# Side-chain changes in a minibinder against Vps25

The binder covered a largely helical patch of vacuolar protein-sorting-associated protein 25 (Vps25) from Isotomidae, where aromatic rings and prolines lie among polar and charged side chains. Every structure and every conclusion about binding here came from computational prediction, and none was measured.

Target sequence: MATIAAVEFNSWPAHYNFPPFFTLQPNRETQAKQLSIWIQLIKDYASKTRLFSIDHSHPIFTNTEISRSLTQEGISTIFDEMIRTSQGEYVDASKKDRIFIWWQSKEVWAKVLMQSAEKGGLLNSVATIYELLNDHTPLEGMEEAMLVKVLKVLEASGKCEVMGGAAGGSVEGVKFFM

Starting binder, 68 residues: MTEEEREKQDQKAMLEMFSAAANVEKMSKEELLEEIRKYAKEYEKVTPAGQEVIIEFLKWLLEQLKKR

Computed backbone of the complex, before any changes:
Amino acid sequence: MATIAAVEFNSWPAHYNFPPFFTLQPNRETQAKQLSIWIQLIKDYASKTRLFSIDHSHPIFTNTEISRSLTQEGISTIFDEMIRTSQGEYVDASKKDRIFIWWQSKEVWAKVLMQSAEKGGLLNSVATIYELLNDHTPLEGMEEAMLVKVLKVLEASGKCEVMGGAAGGSVEGVKFFM
Amino acid sequence: MTEEEREKQDQKAMLEMFSAAANVEKMSKEELLEEIRKYAKEYEKVTPAGQEVIIEFLKWLLEQLKKR
Repeated sequence: MATIAAVEFNSWPAHYNFPPFFTLQPNRETQAKQLSIWIQLIKDYASKTRLFSIDHSHPIFTNTEISRSLTQEGISTIFDEMIRTSQGEYVDASKKDRIFIWWQSKEVWAKVLMQSAEKGGLLNSVATIYELLNDHTPLEGMEEAMLVKVLKVLEASGKCEVMGGAAGGSVEGVKFFM
Repeated sequence: MTEEEREKQDQKAMLEMFSAAANVEKMSKEELLEEIRKYAKEYEKVTPAGQEVIIEFLKWLLEQLKKR
């Protein structure tokens, strides 16, 4: 099963074919540089292919053309660094196996969503979560859990009211203000 | 040079190679040639394991040069 994401990404940087890129470096300063470069590649890949989460099995971590793969430890180290720098977040903190990719911060996504709601005439009306994820919004394809986190940013600043989600129920809709 | 000094040169070279790799697409033909000369010189200062990595990096730099 080839993913549409793998077919559509044609912006592989030259260093993706540099074999040591796939070996987690033991020197602290070198590793910090290596992790920074990996995270930027992951974010570039994710933004271009609209990939919102990633796990250890994703094909980005293996380059078959040069016969190199990151180890599972190396991938986990990248994920930990993404979390430390607020560029990722575990989908399930108890499992630590899949990570949301924040190629834009929650705050930037909140601004994007608010601007889209203003332009789309959604102010003072109720939109469903489904509409926000599926109706050609800038957030189309985002995972629901990520959207809820973005909406909580807006709700904390008084820009929306989230409907549903009380007592363990799922969020159903949102009303945008201003 | 002691083996410890060569191992420190390995670490320095590796950091420099990662930094160069991250910027290689912005380098001119002349800058690429200067990088090649730099690592050819550093080859003599590193461990045998570091020499193998430098050779791989030089091959990689030559491929980048061919694209210019």

In the starting model, binder helices 1 and 3 formed the interface. On helix 1, F18 lay against target F18, P20, F21, Q25, T30 and Q34, while E25 hydrogen-bonded to the backbone of target A14. Helix 3 placed E56 against target P19, and F57 and W60 against target F18. Both chains have an F18, so the two are distinguished throughout. Each mutant was made from the best design so far and compared with it.

## S19D

Modeling suggested that, upon the S19D change in helix 1, the binder gained affinity for the target. The serine had only grazed target K33, whereas the aspartate formed a salt bridge with it. A negative charge within reach of the lysine probably turned a marginal contact into a useful one. D19 was carried forward.

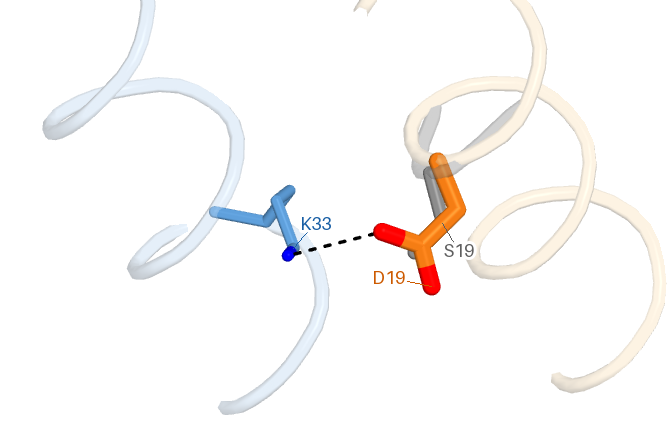
S19D beside target K33, with the old side chain in gray, the new one in orange and target residues in blue. Throughout, dashed lines are the polar contacts of just the one model drawn; the description keeps to bonds found in a majority of the models.

## F57M

After F57M in helix 3, the binder showed a predicted gain in affinity over the best design so far. Both side chains packed against target F18, so the contacts did not explain the gain. Methionine is nonpolar but more flexible than phenylalanine, and may have fitted around the target ring more easily. M57 was retained.

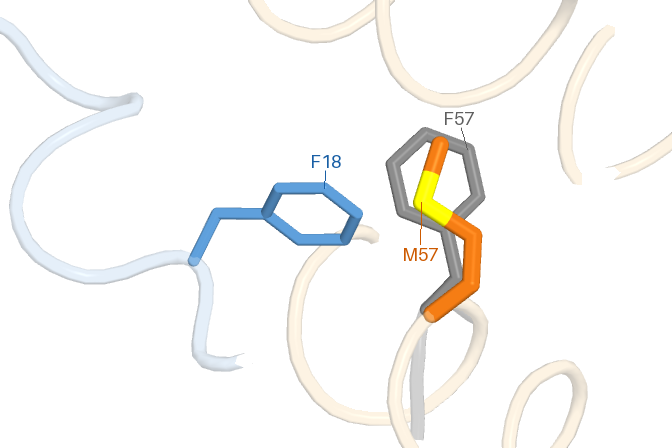
F57M next to target F18.

## E56A

With E56A in helix 3, the binder was predicted to hold the target more loosely. In the best design so far, the glutamate made only faint contact with target P19, P20 and R68. The alanine had no consistent partner, although binder L15 picked up target T30. The loss may have reflected the removal of a negative charge near the arginine, and E56 stayed.

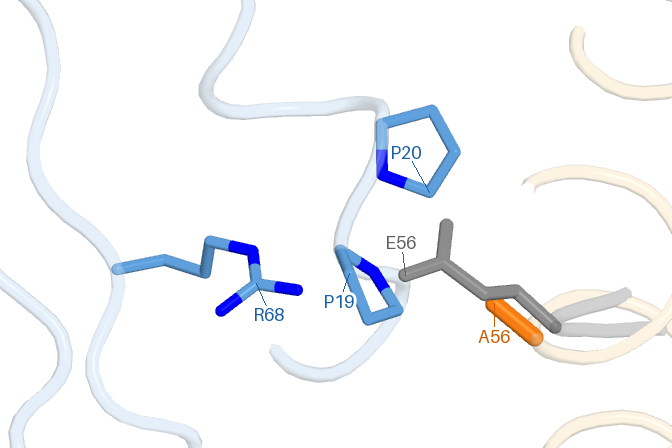
E56A with target P19, P20 and R68.

## W60F

W60F in helix 3, when compared with the best design so far, produced tighter predicted binding. The tryptophan had packed against target A14 and F18 and hydrogen-bonded to the A14 backbone. Phenylalanine gave up that bond but kept the packing and extended it to target H15 and N17, while binder M17 lost contact with target F18. The smaller ring apparently fitted this surface well enough to outweigh those losses. F60 was carried forward.

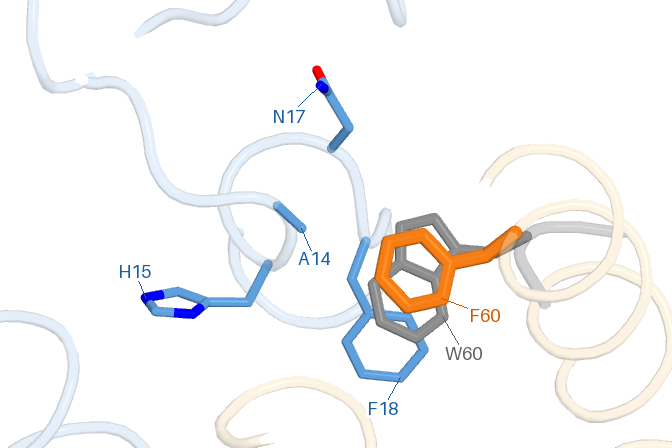
W60F against target A14, H15, N17 and F18.

## A21S and E56N

The mutant combining A21S in helix 1 with E56N in helix 3 was expected to bind far less tightly than the best design so far. Serine lay against target F18 as alanine had, and binder M17 regained that ring. E56 had by now formed a salt bridge with target R68, which the neutral asparagine lost while still touching target P19.

Losing the charge was a plausible cause, consistent with E56A, but a hydroxyl against an aromatic face could also have been costly. The two effects could not be separated, and neither change was kept.

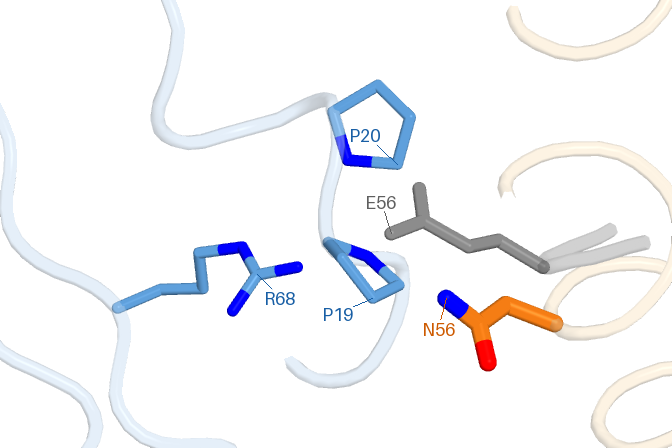
E56N with target P19, P20 and R68.

## F18L and A22S

Introduced together into helix 1, F18L and A22S roughly preserved predicted binding. Leucine kept contact with target F18 and Q34 but lost P20, F21, Q25 and T30. Serine met target I37 just as alanine had. Elsewhere, binder M17 reached target F18 and binder V53 reached target P20, which may have compensated for the missing ring. The best design so far was unchanged.

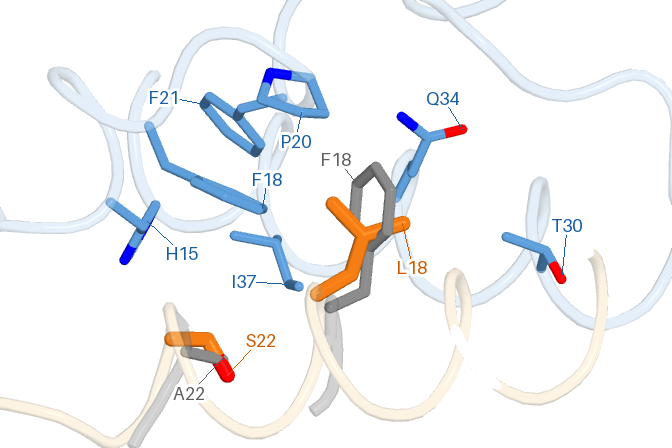
F18L and A22S amid target H15, F18, P20, F21, T30, Q34 and I37.

## A22P

Modeling suggested that, upon A22P, the binder lost a great deal of affinity. The alanine had rested against target I37, but the mutant could not be placed on the target with confidence, so its contacts were unknown. Proline lacks the backbone NH that a helix uses for hydrogen bonding, and probably distorted helix 1 within the binding face. The change was discarded.

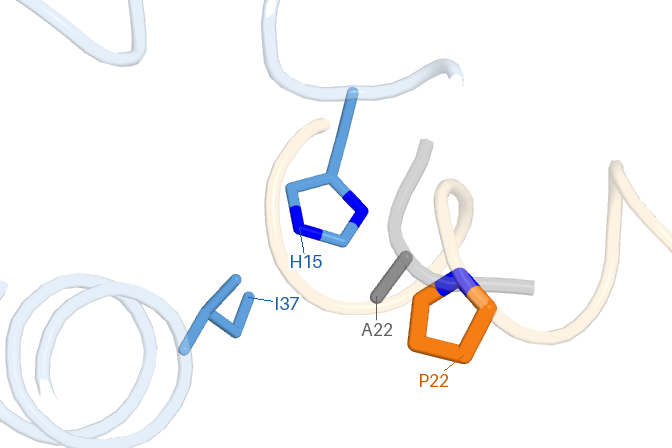
A22P near target H15 and I37, with the mutant overlaid on the pose of the earlier design.

## F18Y

After F18Y in helix 1, the binder showed a predicted loss in affinity. Tyrosine kept all the packing partners of the phenylalanine and added hydrogen bonds to target Q34 and the backbone of target P20. Binder M17 gained target F18, but binder A22 lost target I37. The new bonds may not have repaid the cost of removing water from the hydroxyl and making room for it. The binder kept its phenylalanine.

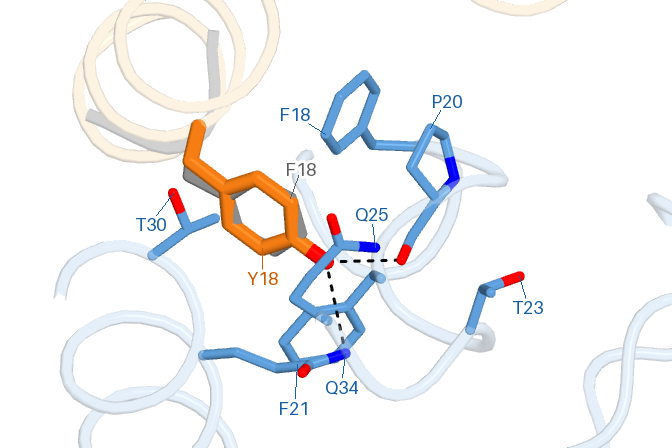
F18Y among target F18, P20, F21, T23, Q25, T30 and Q34.

## Q64E

With Q64E in helix 3, the binder was predicted to hold the target about as well as before. Glutamine and glutamate alike only brushed target A14. At this edge of the interface, the added charge found no partner, which probably explained its lack of effect. The change was not adopted.

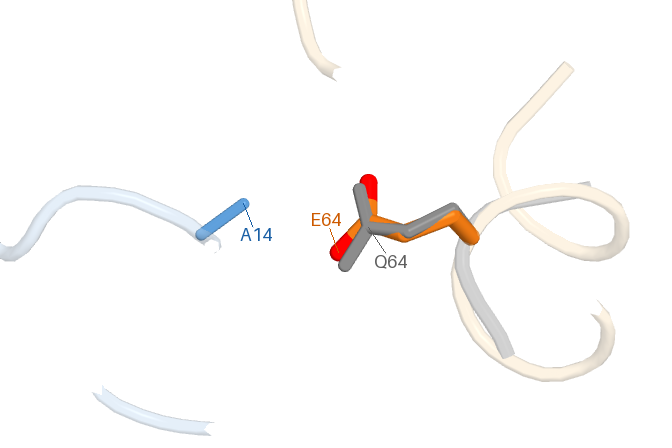
Q64E near target A14.

## A22L

A22L in helix 1 produced predicted binding about equivalent to that of the best design so far. Leucine packed against target I37, as alanine had, without reaching anything new. Binder M17 gained target F18, while binder F60 lost target H15. The position evidently had room for a larger side chain, but bulk alone brought no computed benefit, and the change was dropped.

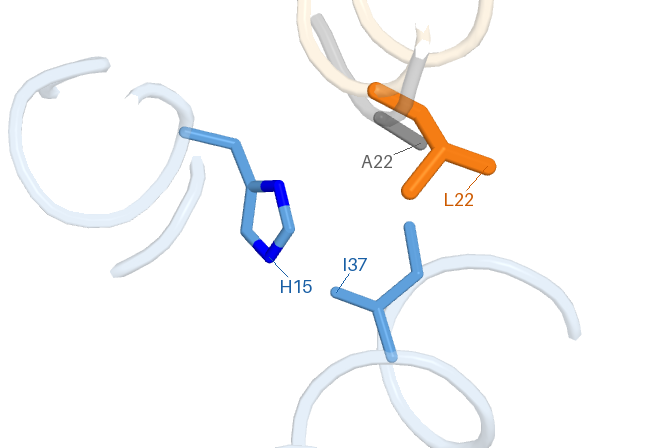
A22L with target H15 and I37.

## F18Y and Q64Y

The mutant carrying F18Y in helix 1 and Q64Y in helix 3 was expected to bind less tightly than the best design so far. Binder Y18 traded its packing against target P20 for a hydrogen bond to that residue's backbone. It also packed against target H15 and bonded to it through its own backbone. Y64, like the glutamine, hardly reached target A14.

Binder M17 gained target F18 and binder A21 gained target H15, but A22 lost target I37, and E25 lost both its hydrogen bond and its packing with target A14. Since F18Y had been unfavorable alone, it was the likelier cause, though a contribution from Q64Y could not be excluded. Neither change was kept.

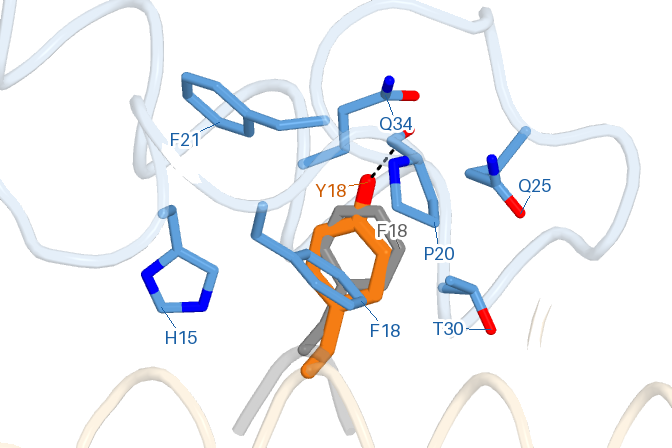
F18Y with target H15, F18, P20, F21, Q25, T30 and Q34.

## E25V

Introduced into helix 1, E25V loosened predicted binding. The glutamate had packed against target A14 and hydrogen-bonded to its backbone, whereas valine, short and unable to form a side-chain hydrogen bond, scarcely reached it. Binder A22 also lost target I37, and binder F60 lost target H15. The polar contact may therefore have helped to seat the neighboring residues. E25 remained.

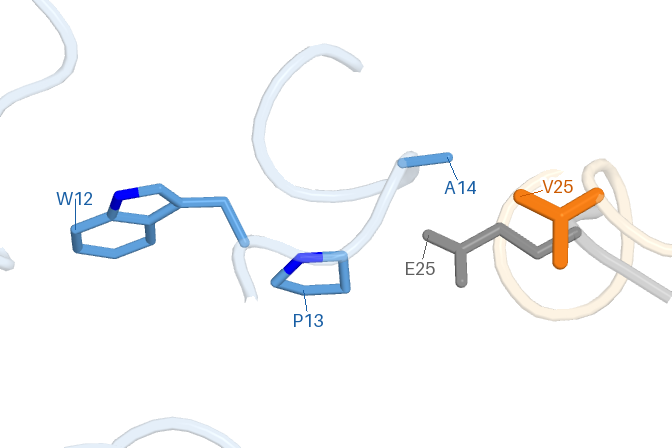
E25V beside target W12, P13 and A14.

## A21I and A22V

Modeling suggested that, upon A21I and A22V in helix 1, the binder gained affinity. Isoleucine kept the contact with target F18, valine kept the contact with target I37, and both now packed against target H15. Binder M17 gained target F18 as binder F18 lost it. The branched nonpolar side chains probably filled space around the histidine that the alanines had left open. Neither change was tested alone, so the gain belonged to the pair, and both were carried forward.

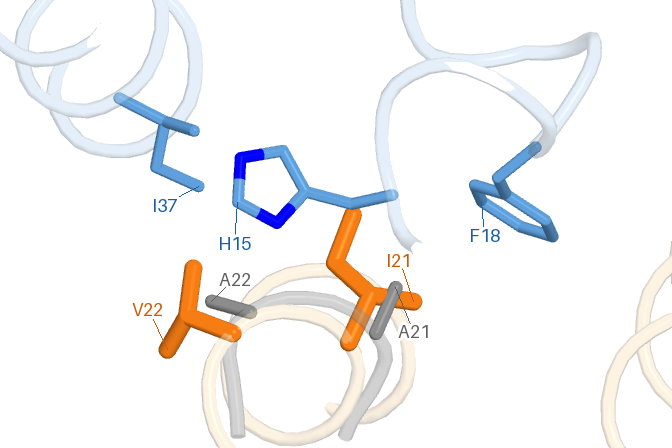
A21I and A22V against target H15, F18 and I37.

## E25D

After E25D in helix 1, the binder's predicted affinity was about level with that of the best design so far. Aspartate preserved the packing and the backbone hydrogen bond at target A14. Binder V24 also reached A14, and binder F18 regained target F18. Together with E25V, this suggested that a hydrogen-bonding group mattered more here than its exact reach. E25 was left in place.

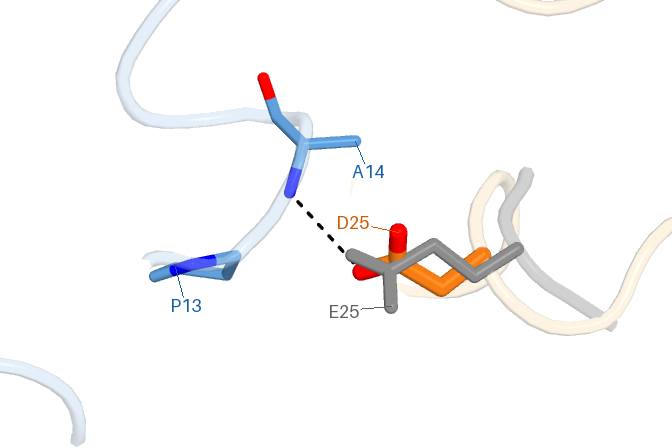
E25D beside target P13 and A14.

## F18L

With F18L alone in helix 1, the binder was predicted to hold the target about as tightly as the best design so far. Leucine kept target Q34 but exchanged target F21, Q25 and T30 for K33 and I37. Binder Q11 gained contact with target N27, and binder V53 and E56 with target P20, while M17 lost target F18. As in the earlier leucine mutant, rearranged packing seemed to make up for the ring. The change was not adopted.

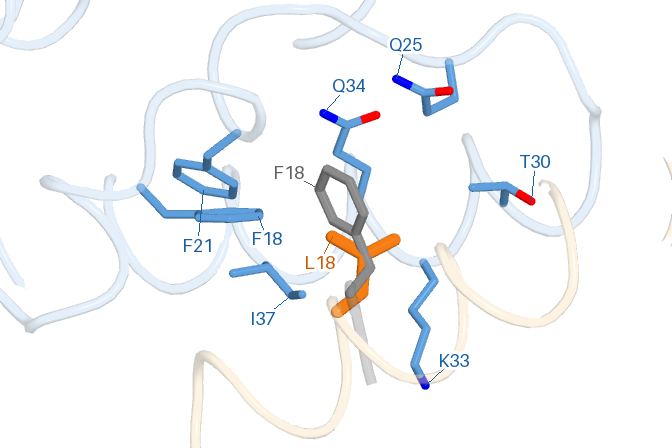
F18L among target F18, F21, Q25, T30, K33, Q34 and I37.

## The best design overall

The best design carried S19D, A21I, A22V, F57M and W60F. It was predicted to bind far better than the starting binder, with a confidently modeled interface. The salt bridge from binder D19 to target K33, seen when that change was made, was not among the contacts of the final model.

Final binder: MTEEEREKQDQKAMLEMFDAIVNVEKMSKEELLEEIRKYAKEYEKVTPAGQEVIIEMLKFLLEQLKKR

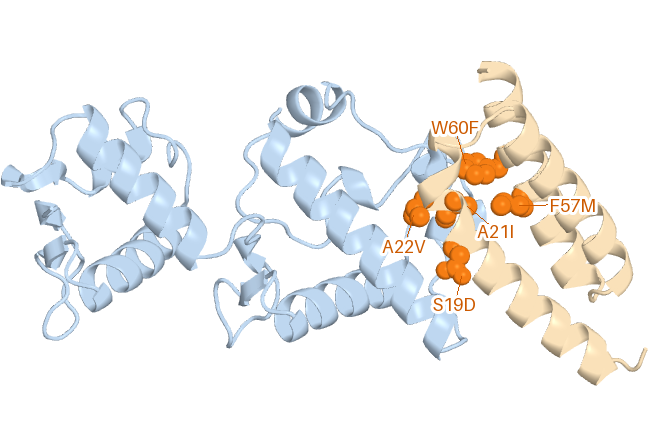
The whole final complex, with the target in pale blue, the binder in pale orange and the side chains that differ from the start as orange spheres.

## What the predictions favored

The predictions favored nonpolar packing around target H15 and F18. Methionine at binder position 57 and phenylalanine at 60 each outperformed a larger aromatic residue, and isoleucine at 21 with valine at 22 extended the cover from target F18 across H15 to I37. Binder position 18, near target Q34, suited phenylalanine or leucine.

Around this core, the models preferred acidic side chains: glutamate at binder position 56 near target R68, glutamate or aspartate at 25 to bond with the backbone of target A14, and aspartate at 19 near target K33. Position 64 appeared to contribute little.

The predictions argued against proline at binder position 22, tyrosine at 18, valine at 25 and removal of the charge at 56. Added hydrogen bonds were no guarantee of better computed binding, since F18Y gained them and fared worse, while W60F gave one up and fared better.